Nanobody edits against nucleoid-associated protein DN745_01945

A phenylalanine near the target's N terminus lay among nonpolar side chains from the nanobody's framework, CDR2 and CDR3. The target was the nucleoid-associated protein DN745_01945 from Bradymonas sediminis. All structures and binding outcomes here were computed predictions, and none was measured.

Target sequence: MKGGFNNIVRQAQQMQSKIGKVQEEMADKKIEASTGGGVVTAVVTGDQKLVEIKISPDVVDPNDVEVLEEMILGAVNQAMKLAGDMMNEEVEKITGGMSIPGLF

Starting nanobody: EVQLVESGGGLVRAGGSLRLSCAASLRIFTYRRRGMGWFRQDPGKEREFVAAINWDSGRTSYPDSVKGRFTISKDNARNAVYLQMNNLKPEDTAVYYCAVILVFERSGVPLFYWGQGTQVTVSS

Folding the sequences together gives this model.
């Protein structure tokens, strides 16, 4: 279809305001994830900005920094994944799905 | 935020060539895939798709009207896309717009971000 890509552009533009509103609302939400049973917690926004890391003093050991590094990475990566999943879920509610044939 | 800067437009005789360039600045999100493309528009008409490229796979797409004459390519380091236009015809005269295409992973919904446009004029 010669006009198929242009039709996709038109449809996307019609939805872009609604999607923009969802992104703004998600930017105000906080999502948490923890490792080590809660000893390290990462907090991100719904649009995936890291805003806080909480570390229990009980896990801080100068002789074993590598474990703390792993816990921080795990908590941050999990929080980022949860935020991304929530964003995708909210966008799916508005759109029902689209595709650009042959390109994505 | 997404900002696009096009360059490379101008006046050329039919049969000639031009190369358009577009550099983008944008923050990449894990919930989105990225592509870039070129569209063109005559006054009073809708924008017409010209070329697009998937940033990750390098897969390209063209309408029949330009296939074989136009080639889209990318430069990952410069975050830029190029459109090589060969064997230009008077009907290729238009304002050419660069676009960034951000696609949500699960839904497939695209968001389009546009540049200012660059004039291409092909004289007989």

Numbering runs sequentially along each chain, without an antibody scheme. That phenylalanine was target F5. The binder's CDR3 spanned its helix and the helix bearing target N88 and E92, while CDR1 lay by target Q48 and CDR2 met the target's tail. Both chains had an F104.

Trial 1, G35→I/R59→G/F104→Y, scored far below the starting design, with no reliable pose. Binder G35 and R59 had only grazed the target's tail, whereas binder F104, in CDR3, had rested against target I19 and V91. A hydroxyl may have suited that nonpolar patch poorly, but the edits were not separated.

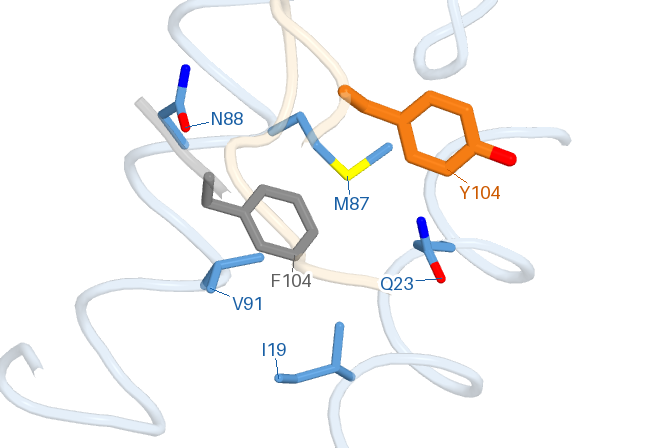
Binder F104→Y, laid onto the earlier pose near target I19 and V91, with the old side chain gray, the new one orange and target residues blue. In every panel, a dashed line is a polar contact in that particular model; the text counts only contacts that most of the models share.

Trial 2, R106→Y, was predicted to weaken binding greatly. This CDR3 arginine had lain against target N88 and formed a salt bridge with target E92. Tyrosine cannot supply that charge, which may explain why the variant could not be placed confidently.

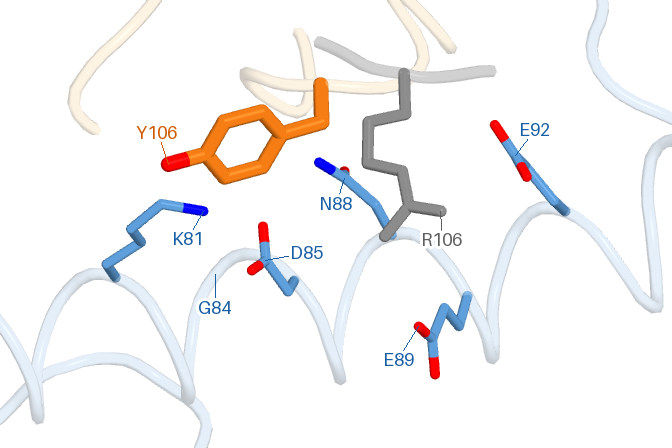
Binder R106→Y beside target N88, E89 and E92.

Trial 3, N54→G/S107→T, underperformed the start in silico, and its pose was uncertain. In CDR2, N54 had hydrogen-bonded to the backbone of target L103, and in CDR3, S107 had paired backbone to backbone with target M98. Losing the asparagine amide was one plausible cost.

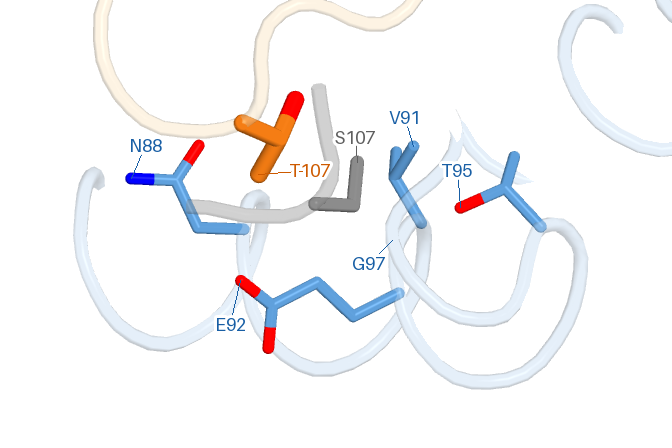
Binder S107→T near target E92, T95 and G97.

Trial 4, F29→M/I101→G/F112→Q, was far inferior by the score and gave no dependable pose. Binder F29 had been peripheral, but I101 and F112 in CDR3 had both touched target F5, with F112 also covering target V9 and A12. Glycine and glutamine probably stripped nonpolar cover from that helix.

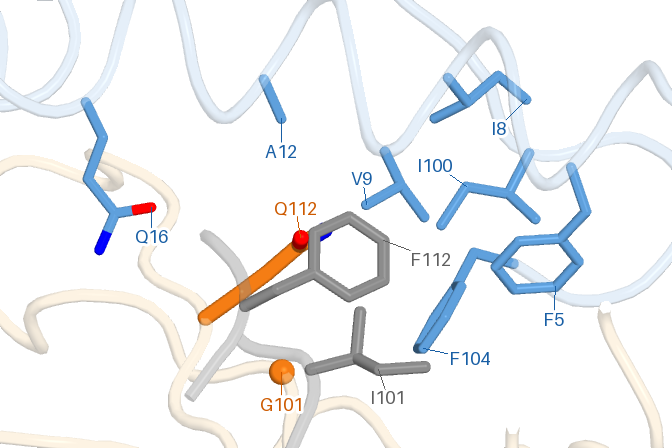
Binder I101→G/F112→Q, laid onto the earlier pose near target F5, V9, A12 and F104.

Trial 5, R32→N/I101→V/F104→I, was expected to be a much weaker binder. R32 had only brushed target Q23, while I101 had met target F5 and F104, and binder F104 had met target I19 and V91. Smaller nonpolar side chains may have left gaps, though no trustworthy pose showed this.

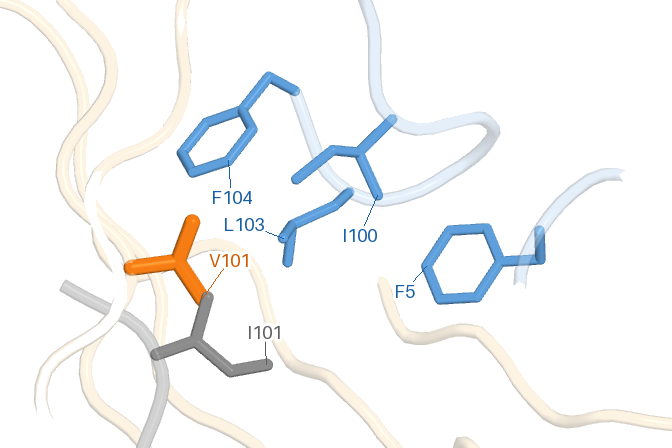
Binder I101→V among target F5, I100, L103 and F104.

Trial 6, I28→T, scored above the start and became the best design so far. Neither side chain at this CDR1 position made steady target contact. Elsewhere, binder Y31 gained contact with target D47 and binder R59 with target G102, while binder I101 lost target F104. The contacts offered no direct explanation.

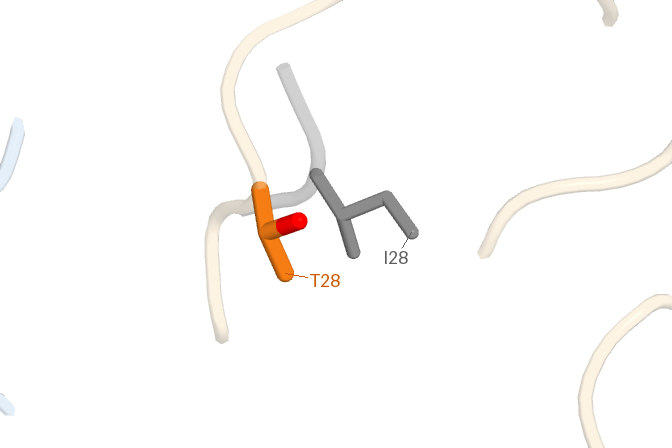
Binder I28→T, with no target residue close enough to draw.

Trial 7, S107→V, greatly underperformed the best design so far in silico and left the pose unresolved. Serine had touched target E92 and bonded through its backbone to target M98. Valine retains those backbone groups, so the missing hydroxyl may have mattered beside the charged glutamate.

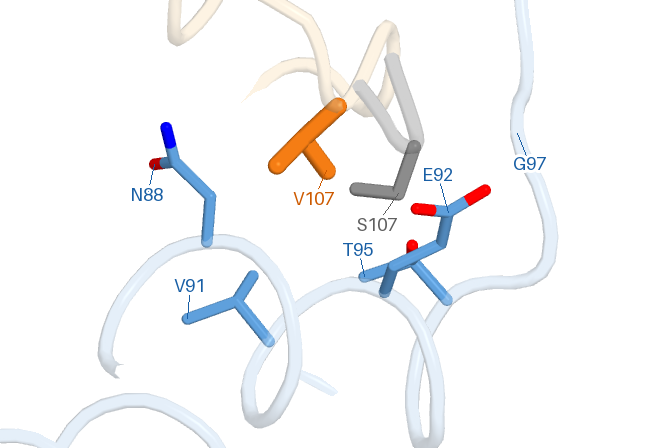
Binder S107→V near target V91, E92 and T95.

Trial 8, G108→S/L111→R, was predicted to weaken binding sharply, with no credible placement. In CDR3, G108 had skimmed target M98 and S99, and L111 had leaned on target I19. A charge beside that isoleucine or the loss of glycine's flexibility could have been responsible.

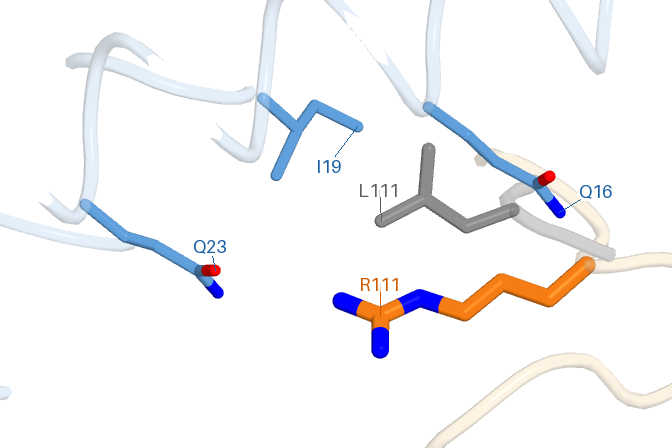
Binder L111→R beside target Q16, I19 and Q23.

Trial 9, R106→Y/F112→W, scored far below the best design so far and had no settled pose. It removed the arginine paired with target E92 and enlarged a ring that had fitted against target F5, I8, V9 and A12. Since R106→Y had already been costly alone, tryptophan's share was unclear.

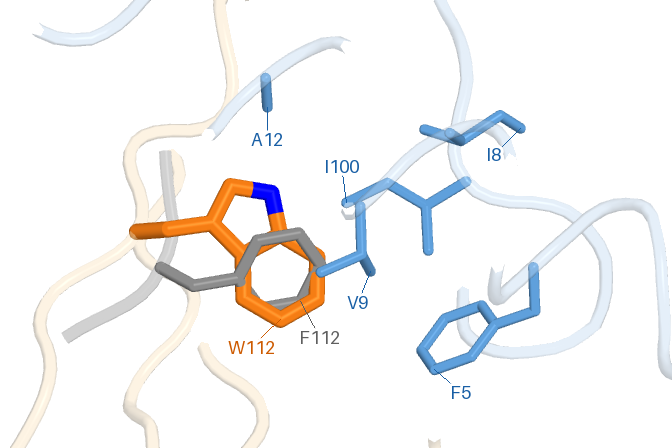
Binder F112→W near target F5, I8, V9 and A12.

Trial 10, Y31→S/R33→K, was predicted to strengthen binding, and both CDR1 edits were carried forward. Y31 had contacted target D47, Q48, G84 and M87. Serine kept the G84 contact and a backbone hydrogen bond to target N88, and added a hydrogen bond to target D85. K33 touched target F104 as arginine had. Nearby, binder T30 gained a bond to the backbone of target M80, and binder R27 met target K49 despite their like charges. A small hydrogen-bond donor may have seated the loop better, although neither edit was isolated.

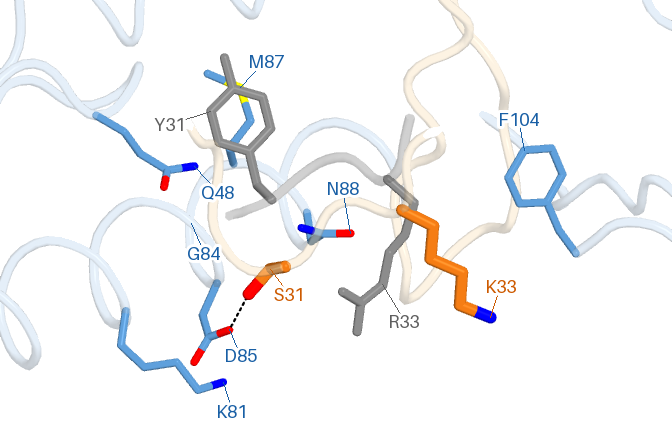
Binder Y31→S/R33→K with target G84, D85, N88 and F104.

Trial 11, R34→Y, was far inferior by the score, and its placement was uncertain. This CDR1 arginine had made only glancing contact with target F104, so the contacts did not explain the drop.

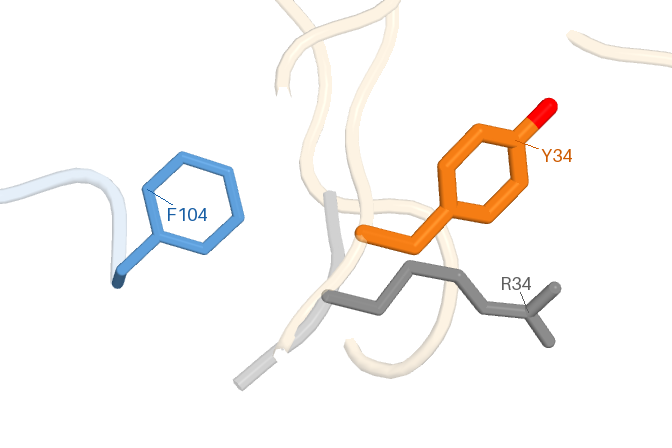
Binder R34→Y beside target F104.

Trial 12, R34→Y/L102→Q/S107→T, outperformed the best design so far in silico and replaced it. Y34 remained marginal to target F104, and neither residue at binder position 102 steadily touched the target. T107 preserved serine's contacts with target E92 and M98 and, unlike the similarly shaped valine, kept a hydroxyl. Binder F29, R32 and L111 gained contacts with target Q48, Q23 and Q16, respectively, while binder F104 lost target M87. The effect of R34→Y apparently depended on its companions, and no single edit could take the credit.

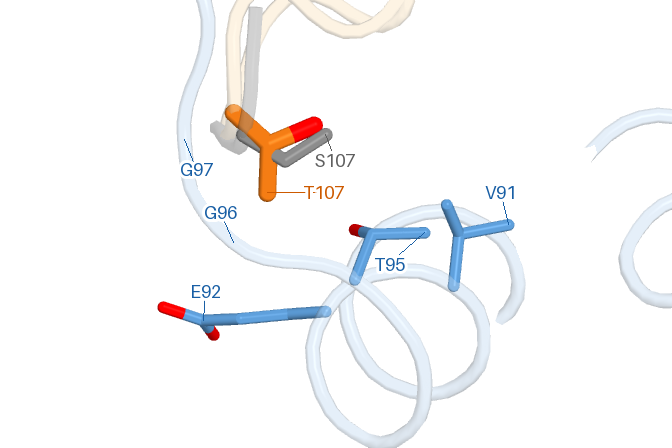
Binder S107→T near target E92, T95 and G96.

Trial 13, S61→V/P110→Y, was expected to be a far weaker binder and yielded no reliable pose. S61 in CDR2 had scarcely reached target L103, but P110 in CDR3 had nestled among target I8, A12, M98 and I100. Tyrosine may have crowded that pocket and loosened the loop.

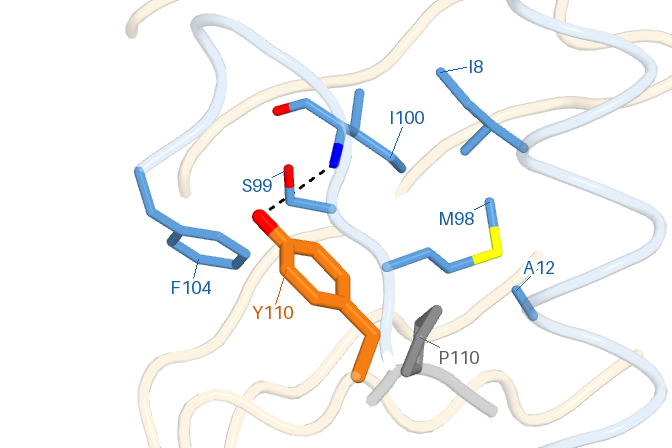
Binder P110→Y among target I8, A12, M98 and I100.

Trial 14, S31→D/L111→I, scored far below the best design so far. D31 lost serine's contacts with target G84, D85 and N88, plausibly through repulsion from D85. I111 only grazed target Q16, whereas leucine had lain against both Q16 and I19. Hydrogen bonds from binder R32 to target Q23 and binder E105 to target N88 also disappeared.

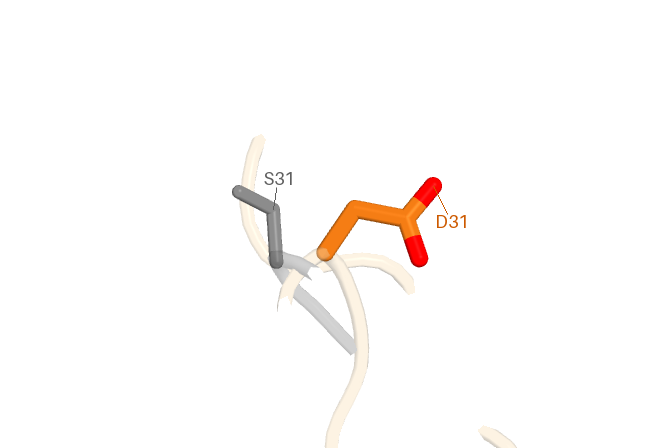
Binder S31→D, with the old binder laid onto the new pose and no target residue close enough to draw.

Trial 15, N54→G/L111→Y, underperformed in silico. G54 lost the bond to the backbone of target L103, while Y111 kept target Q16 and I19 and added G20. Binder T30 and S31 also lost hydrogen bonds to target Q48 and D85, respectively. The larger ring seemingly did not offset these polar losses.

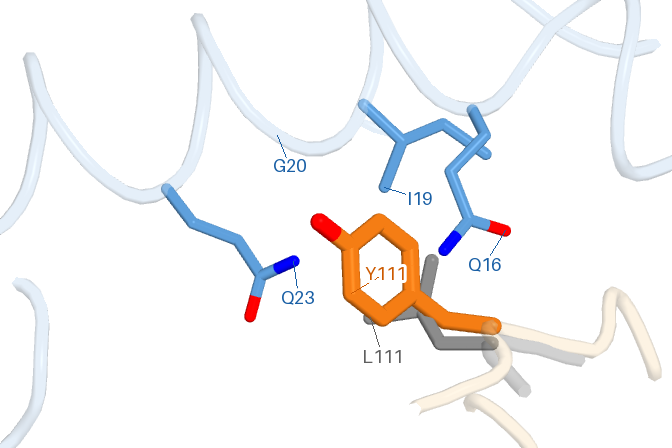
Binder L111→Y beside target Q16, I19 and G20.

Trial 16, T30→E/S61→E/L111→I, was predicted to weaken binding greatly, leaving the pose in doubt. T30 had hydrogen-bonded to target Q48, S61 had been peripheral, and L111 had covered target Q16 and I19. Glutamate near target D47 may have been unfavorable, but L111→I was also a suspect.

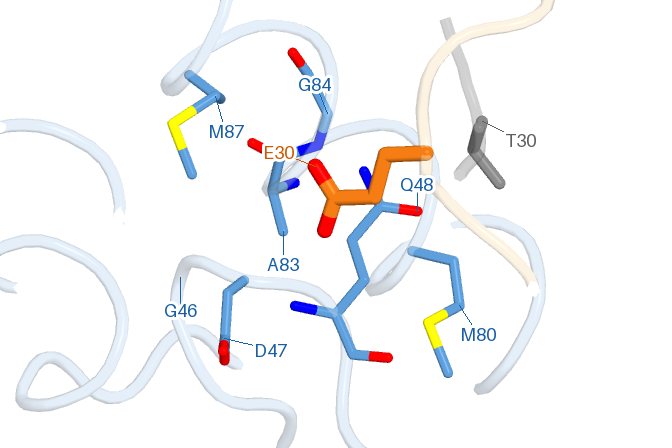
Binder T30→E, laid onto the earlier pose near target D47, Q48 and M80.

Trial 17, R59→S/F112→W, was much inferior by the score, without a dependable pose. R59 had touched target G102, and F112 had covered target F5, V9 and A12. Both tryptophan variants fared badly, suggesting limited room, although neither tested that edit alone.

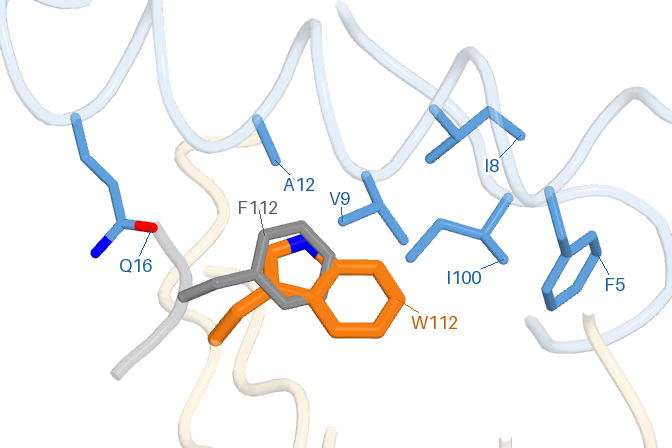
Binder F112→W near target F5, V9, A12 and Q16.

Trial 18, R27→N/R59→T/T107→Y, scored far below the best design so far and could not be placed reliably. R27 had bonded to the backbone of target D47 and Q48, R59 had met target G102, and T107 had sat against target E92. Shorter replacements for the arginines may have lost reach, or tyrosine may have disrupted the backbone pairing with target M98.

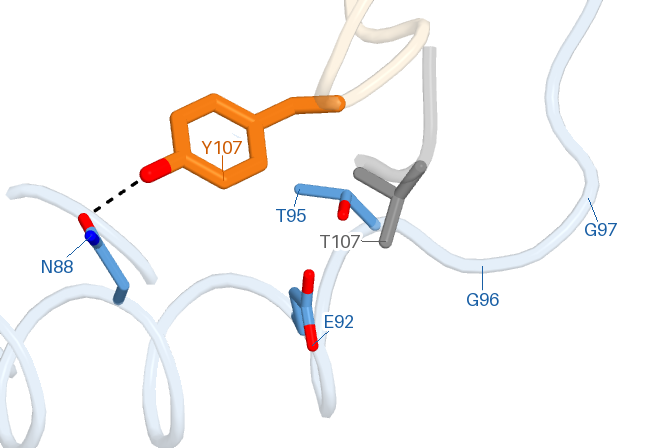
Binder T107→Y near target E92, T95 and G97.

The best design overall came from trial 12. It carried I28→T/Y31→S/R33→K/R34→Y/L102→Q/S107→T and scored far above the start, with a moderately confident predicted interface.

Final nanobody: EVQLVESGGGLVRAGGSLRLSCAASLRTFTSRKYGMGWFRQDPGKEREFVAAINWDSGRTSYPDSVKGRFTISKDNARNAVYLQMNNLKPEDTAVYYCAVIQVFERTGVPLFYWGQGTQVTVSS

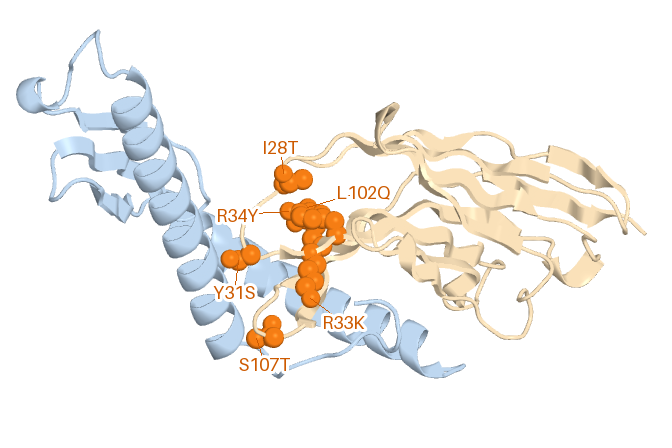
The final complex, with the target pale blue, the binder pale orange and side chains that differ from the start as orange spheres.

The predictions favored a closely fitted nonpolar center. Binder F39, F49, I101 and F112 surrounded target F5, compact P110 sat between target I8 and M98, and binder F104 and L111 covered target I19. Around this center they favored matched polar groups: binder R106 and E46 opposite target E92 and R10, small hydroxyl residues at binder positions 30, 31 and 107, and the N54 amide against the target's tail.

They disfavored tyrosine at binder position 106 and valine at 107. Less certainly, because those edits came in groups, they disfavored acids at binder positions 30 and 31, smaller residues at 54, 101 and 104, larger rings at 110 and 112, and the replacements tried for L111. Tyrosine at 34 was favored only alongside the edits at 102 and 107.